# A two-helix minibinder on a Mucilaginibacter DUF4255 protein

The starting design was a 63-residue minibinder that laid two helices against its target, a DUF4255 domain-containing protein from Mucilaginibacter.

Target sequence: MNDDVMIAILGNVFLAVQNRLATLPELKFIDQDLGQLEIDEQGERESPVAFPCALTDFLELRYTDNSKNQQQGEGVLEVRIALLAYTAATHYYKDTHKLKALGFWNLEHRVNKVLHGWSDDRYFNPLSRISSSTERRKDNIRVRVIRYNFGFVDNTAIPVPAQTVPRPDLETSTEAA

Starting binder: DIAELEARFRAFYQRQREAVRELIEENRESADGNDANEPELEALLEEMDDRLERILRRLRAAQ

Predicted complex (target, then binder):
């Protein structure tokens, strides 16, 4: 129901983060995490990517009303950094000079250097790293997961319900509304 | 405001498409042995076009 409000707010946060990550030339693909690295029943990835990549997601969004007809929001930005493992990607490693020069730990360090403490004051407060970990996988993809706190202000919290002409789409798409 | 956000999404995906195309060219030049990934990278170009179109449609539905 509130997808269009979330699209406007998260769209600006998303693009700010994407453009910030894009300052790192080592990242060959940057997008929202839509499950591109998941493996289907046949053991193949269903979605194409380029490596190294950074995939972002917004988790645990929480909103609190305040007295100014607005909401404050808090959330977790998750950044998954994916590389082909050096032992399983020997052919990439030979032909991909940047993977040799980076080292797996250097890429995570560079990502964190551009994100931690950084803000776009128009949209969100400074990001603060809260965790980093390795995602266990059985394939040749190595994934590091970094999570950041972020906060923002949502001025579109309560629209006036002035147009209540019944729209069938609203009732057919969800049972709860 | 929505139109500005649309323009920013277009610009971002256009730059990313160019980066993927450069990767395809680098792979071709390095020894032809890297063309095994070319079908996936071509599919990625199509996926980015589809994704941008879906994003823009949702933005336009928001007003």
């Amino acid at each position: 129901m509130n997808d269009d409000v979330m699209i406007a707010i998260l769209g600006n946060v998303f693009l700010a983060v994407q453009n910030r990550l894009a300052t790192l030339p080592e990242l060959k693909f940057i997008d929202q995490d839509l499950g591109q690295l998941e493996i289907d029943e046949q053991g193949e990835r269903e979605s194409p990517v380029a490596f190294p990549c950074a995939l972002t997601d917004f988790l645990e969004l929480r909103y609190t009303d305040n007295s100014k007809n607005q909401q404050q929001g808090e959330g977790v930005l998750e950044v998954r950094i994916a590389l082909l493992a050096y032992t399983a990607a020997t052919h990439y490693y030979k032909d991909t000079h940047k993977l040799k020069a980076l080292g797996f730990w250097n890429l995570e360090h560079r990502v964190n250097k551009v994100l931690h403490g950084w803000s776009d004051d128009r949209y969100f407060n400074p990001l603060s790293r809260i965790s980093s970990s390795t995602e266990r996988r059985k394939d040749n993809i190595r994934v590091r997961v970094i999570r950041y706190n972020f906060g923002f202000v949502d001025n579109t919290a309560i629209p006036v319900p002035a147009q209540t002409v019944p729209r069938p789409d609203l009732e057919t798409s969800t049972e709860a509304a | 405001d929505i139109a500005e956000l649309e323009a920013r999404f277009r610009a971002f995906y256009q730059r990313q498409r160019e980066a993927v195309r450069e990767l395809i060219e680098e792979n071709r030049e390095s020894a032809d042995g890297n063309d095994a990934n070319e079908p996936e990278l071509e599919a990625l170009l199509e996926e980015m076009d589809d994704r941008l179109e879906r994003i823009l449609r949702r933005l336009r539905a928001a007003q």

The binder's first helix ran along a target helix bearing Phe14, Leu15 and Gln18, and reached a strand spanning Phe29 to Gln32. Its second helix crossed that strand, met the target loop from Arg45 to Ala50, and finished near the target's Ile7. All structures and binding effects described here were computed, not measured.

## The central strand and neighbouring loop

The first variant put serine in place of the binder's Tyr13, which lay against the target's Asp31 and hydrogen-bonded to it. It scored far below the starting design. Serine made no lasting contact, and although the binder's Phe12 and Leu23 found new partners, its Phe9 lost the target's Phe14. Serine's hydroxyl probably sits too close to the backbone to reach Asp31.

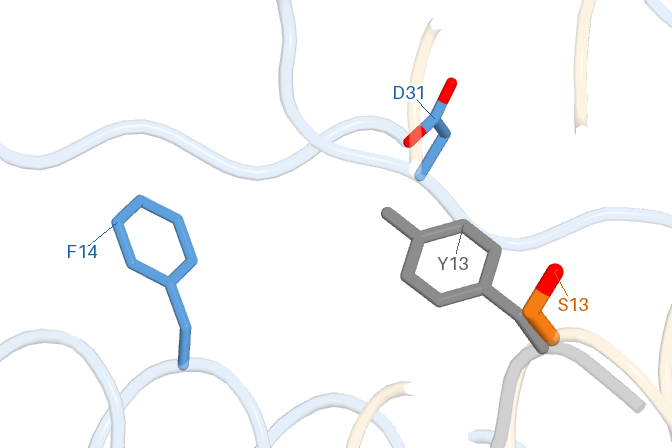
Serine in place of Tyr13 near the target's Phe14 and Asp31, with the old side chain gray, the new one orange and target residues blue. The close-ups each come from a single predicted structure, whose polar contacts are dashed; the discussion ignores those that don't recur across predictions.

Next came tryptophan in place of Gln16, a binder residue that touched the target's Phe29 and Ile30 and hydrogen-bonded to the Ile30 backbone. The predicted loss was large, and the binder could not be placed reliably. A rigid double ring is likely a poor substitute for a slim amide at a strand's edge.

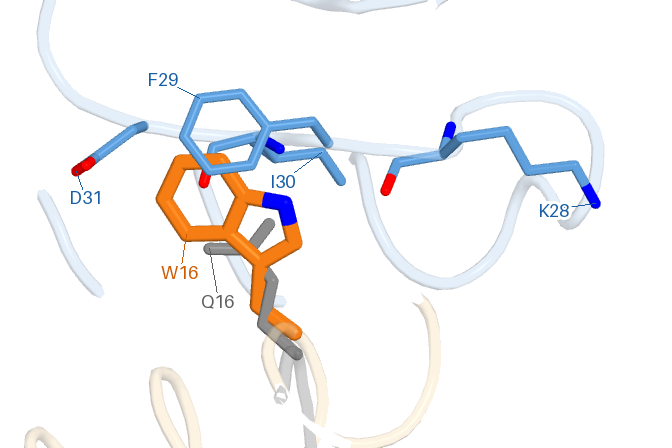
Tryptophan in place of Gln16, overlaid on the earlier design's pose beside the target's Lys28, Phe29, Ile30 and Asp31.

On the second helix, Leu44 nestled among the target's Phe29, Pro48, Val49 and Ala50. With tyrosine in its place, the binder was predicted to bind much more weakly. No trustworthy pose emerged, but the hydrophobic hollow may be too small for a ring tipped with a hydroxyl.

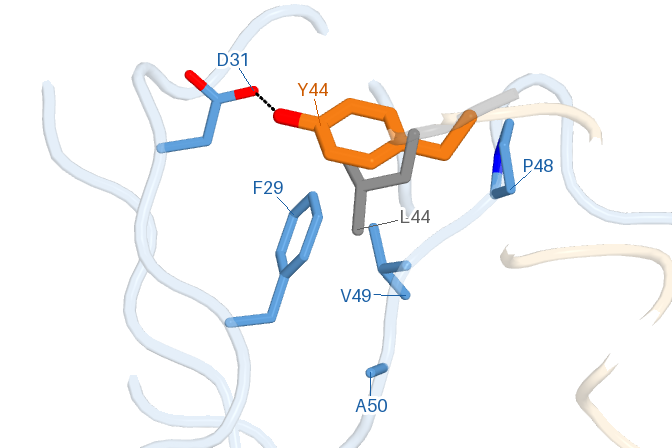
Tyrosine in place of Leu44, with the target's Phe29, Asp31, Pro48, Val49 and Ala50.

The binder's Glu40 formed a salt bridge with the target's Arg45, rested on Pro48 and hydrogen-bonded to the Val49 backbone. Leucine in its place brought a large predicted loss and left the binding position uncertain. A hydrocarbon side chain can make neither polar interaction, which probably explains the drop.

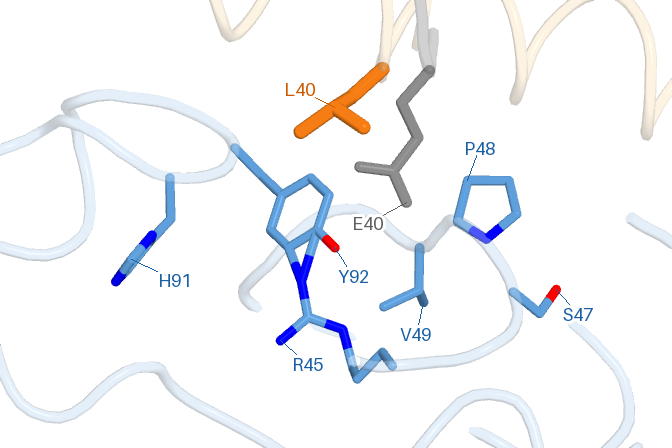
Leucine in place of Glu40, with the target's Arg45, Ser47, Pro48 and Val49.

Alanine in place of Tyr13 revisited the binder's contact with the target's Asp31. This variant scored below the starting design. Alanine had no stable partner, and again the binder's Phe9 lost Phe14 while its Phe12 picked up Asn19. Both small residues apparently left a gap. The contacts did not explain alanine's milder loss, though it generally suits a helix better than serine.

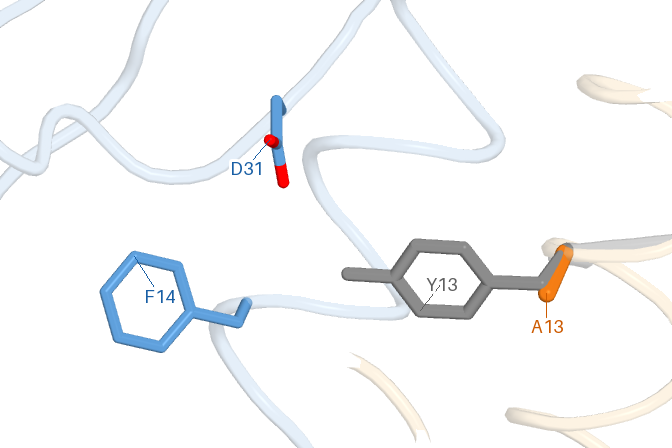
Alanine in place of Tyr13, with the target's Phe14 and Asp31.

Tyrosine was then tried in place of Glu40, the binder's link to the target's Arg45, Pro48 and Val49. Predicted binding was far weaker, with no dependable pose. Tyrosine can hydrogen-bond, but it is bulky and, like leucine, offers Arg45 no negative charge.

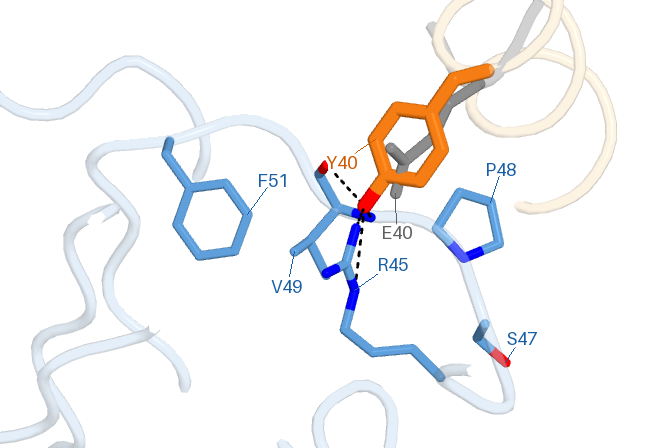
Tyrosine in place of Glu40, with the target's Arg45, Pro48, Val49 and Phe51.

The binder's Leu41 touched only the target's Ala50. Glutamine in its place scored far below the starting design. The new residue did not hold that contact, and the binder's Arg58 and Leu59 lost the target's Ile7, despite new contacts along the first helix. Leucine's fit against Ala50 may help seat the whole second helix.

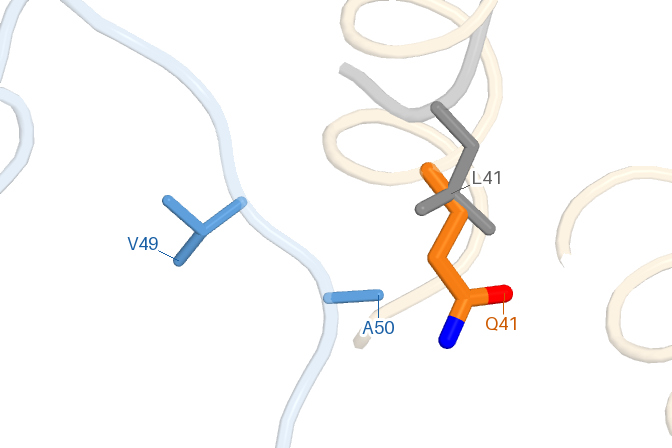
Glutamine in place of Leu41, with the target's Val49 and Ala50.

## The end of the second helix

Valine went in place of the binder's Arg58, which leaned on the target's Ile7. The variant was predicted to bind more tightly and became the best design so far, so later variants carried Val58. Valine made no consistent target contact, and the binder's Leu59 also drew away from Ile7. The contacts therefore did not explain the gain, though shedding a long, charged side chain beside a hydrophobic residue may have helped.

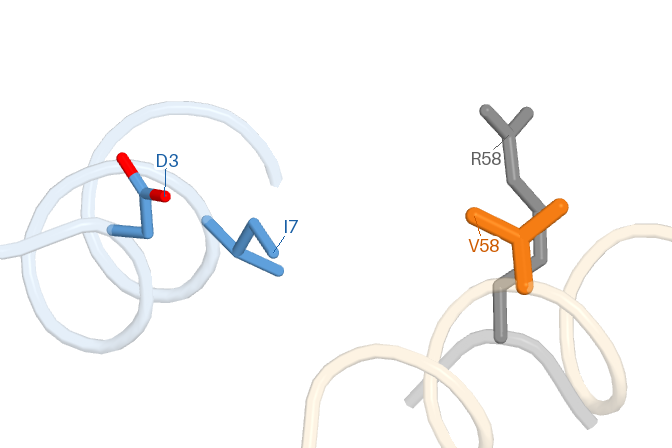
Valine in place of Arg58, with the target's Asp3 and Ile7.

## Charged contacts and the Phe29 hollow

Glutamine in place of the binder's Glu40 kept the shape of the residue that gripped the target's Arg45 and Val49 backbone, but removed its charge. It scored far below the best design so far, and its placement was unreliable. Alongside leucine and tyrosine, this close match suggested that the negative charge itself mattered.

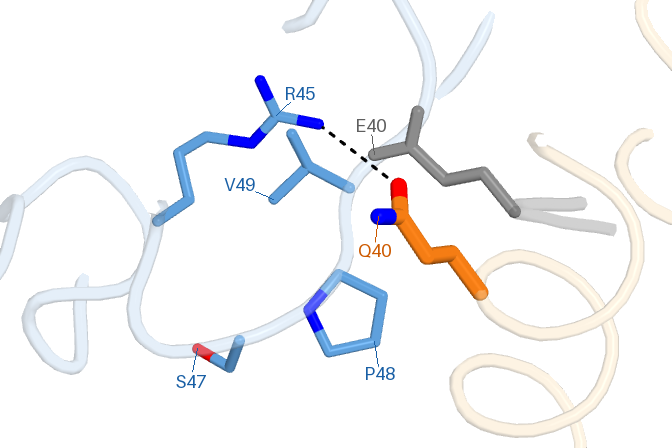
Glutamine in place of Glu40, with the target's Arg45, Ser47, Pro48 and Val49.

Aspartate in place of Leu44 changed the binder residue lodged between the target's Phe29 and the Pro48 to Ala50 stretch. A large predicted loss followed, without a credible pose. Aspartate is branched like leucine, but burying its charge among nonpolar groups would probably be costly.

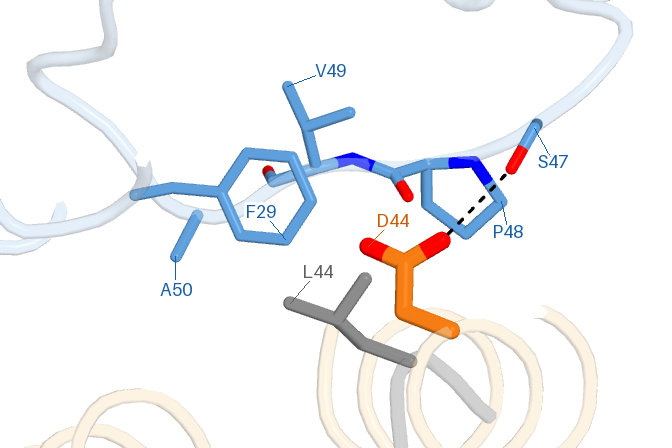
Aspartate in place of Leu44, with the target's Phe29, Pro48, Val49 and Ala50.

The binder's Arg51 made a salt bridge with the target's Asp31, hydrogen-bonded to Gln32 and touched Leu34. With lysine in its place, the design was predicted to bind far more weakly. Lysine kept the salt bridge and the Leu34 contact, but the Gln32 bond disappeared and the binder moved. Positive charge alone seemed insufficient, perhaps because arginine's broad tip can serve two partners at once.

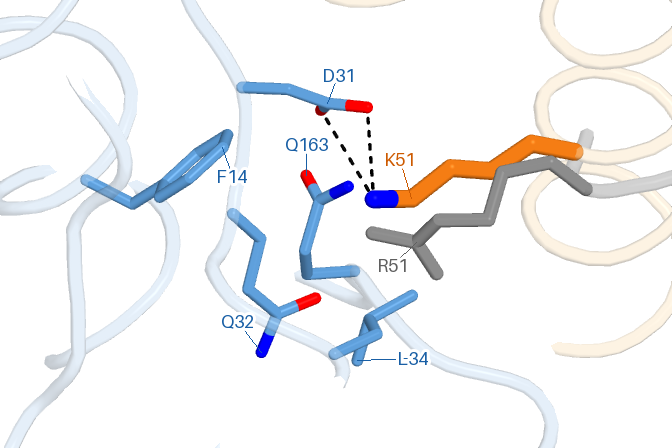
Lysine in place of Arg51, with the target's Asp31, Gln32 and Leu34.

Glutamate in place of the binder's Leu44 put a longer acid into the hollow lined by the target's Phe29, Pro48, Val49 and Ala50. It scored far below the best design so far and gave no convincing complex. Tyrosine and both acids all brought polar groups to a site that apparently prefers a medium-sized hydrocarbon.

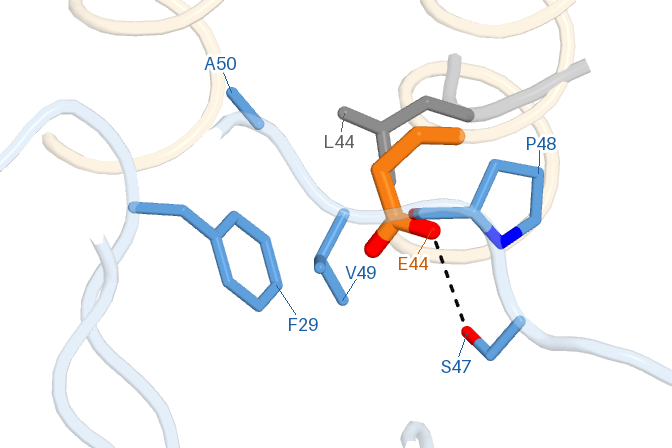
Glutamate in place of Leu44, with the target's Phe29, Pro48, Val49 and Ala50.

## Nonpolar contacts along both helices

Tyrosine in place of the binder's Phe12 added a hydroxyl to a ring lying against the target's Leu15 and Gln18. The predicted loss was large, and the pose became uncertain. The hydroxyl may have lacked either room or a hydrogen-bonding partner.

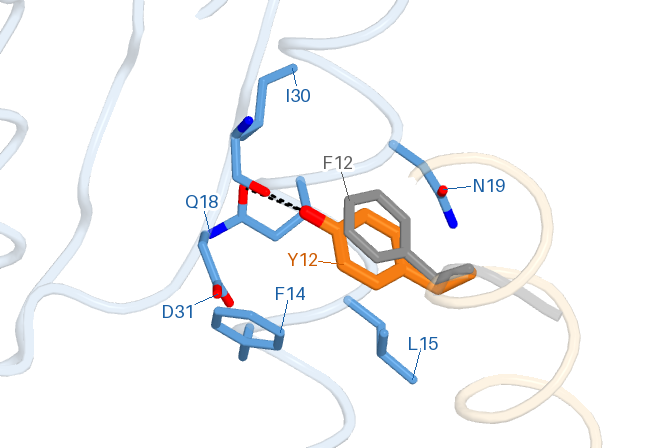
Tyrosine in place of Phe12, with the target's Leu15, Gln18, Asn19 and Ile30.

Phenylalanine in place of Leu41 enlarged the binder's contact point with the target's Ala50. This variant was predicted to bind much more weakly and could not be positioned with confidence. Being hydrophobic was evidently not enough, and the ring may have been too bulky beside the loop.

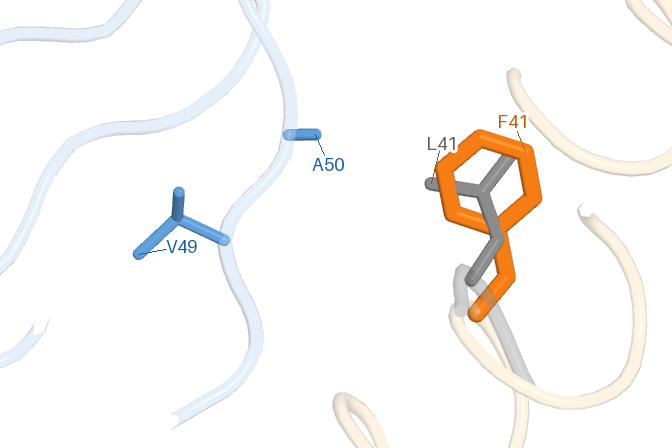
Phenylalanine in place of Leu41, with the target's Val49 and Ala50.

In the best design so far, the binder's Leu23 touched the target's Lys28. Alanine in its place scored far lower. That contact vanished, the binder settled differently, and its Tyr13 gained a hydrogen bond to the target's Gln18. One peripheral contact hardly explains so large a drop, so leucine may also have braced the binder's own helices.

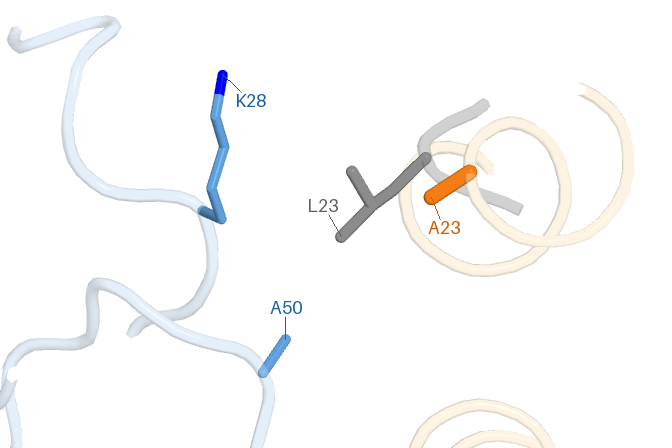
Alanine in place of Leu23, with the target's Lys28 and Ala50.

Methionine in place of Leu41 offered the target's Ala50 a more flexible neighbour than the binder's leucine. The result was a large predicted loss. Methionine did not stay in contact, and the binder shifted, bringing its Leu5 against the target's Leu15. Since glutamine, phenylalanine and methionine all lost heavily, leucine's particular shape probably mattered.

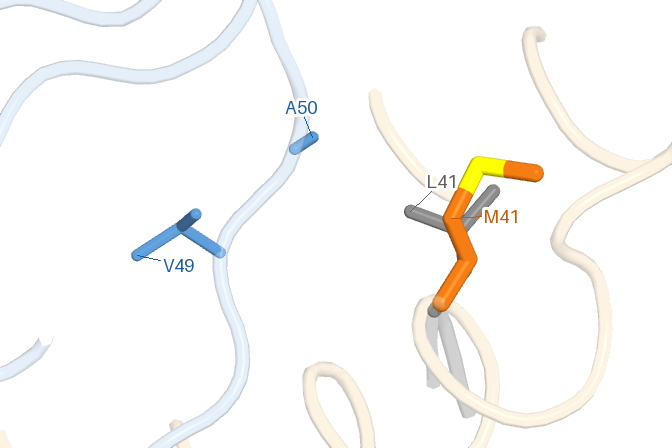
Methionine in place of Leu41, with the target's Val49 and Ala50.

The binder's Leu59 now only grazed the target's Ile7. Isoleucine in its place scored about level with the best design so far and was not kept. It brushed Ile7 just as lightly, suggesting that branching mattered little at this edge.

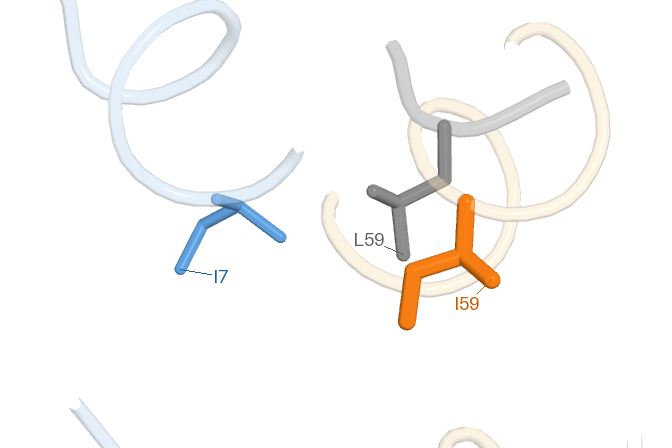
Isoleucine in place of Leu59, with the target's Ile7.

Isoleucine also went in place of the binder's Met48, which rested against the target's Phe29. This brought a predicted gain, and the mutation was kept. Isoleucine held on to Phe29 while the binder adjusted its position: its Arg51 pressed closer to the target's Asp31, and its Leu5 left Gly11. A stiffer, branched side chain may sit more firmly against the ring.

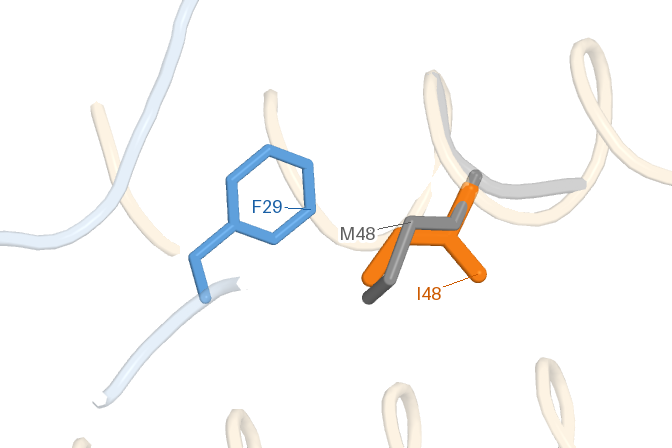
Isoleucine in place of Met48, with the target's Phe29.

## The final interface

The best design overall carried valine in place of Arg58 and isoleucine in place of Met48. It scored far above the starting design, and its interface was modelled with confidence.

Final binder: DIAELEARFRAFYQRQREAVRELIEENRESADGNDANEPELEALLEEIDDRLERILRVLRAAQ

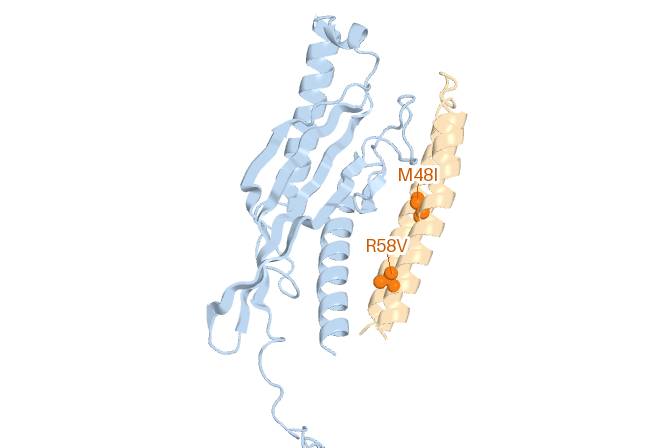
The final complex, with the target pale blue, the binder pale orange and the side chains that differ from the start as orange spheres.

The predictions favor a binder that covers the target's Phe29 and adjoining loop with closely fitted aliphatic side chains: leucine at binder positions 41 and 44, and isoleucine at 48. Around that core, they favor Glu40 for the target's Arg45 and Val49 backbone, Gln16 for the Ile30 backbone, Tyr13 for Asp31, and Arg51 for both Asp31 and Gln32. On the first helix, they prefer phenylalanine at 12, against the target's Leu15 and Gln18, and leucine at 23. The end near the target's Ile7 looks more forgiving, with valine preferred to arginine at 58 and either leucine or isoleucine at 59.

The changes to avoid, by these predictions, are removing the charge at binder position 40, putting polar groups at 44, shrinking 13 or 23, and adding bulk at 12, 16 or 41. Even conservative swaps, such as lysine at 51 or methionine at 41, are expected to weaken binding greatly.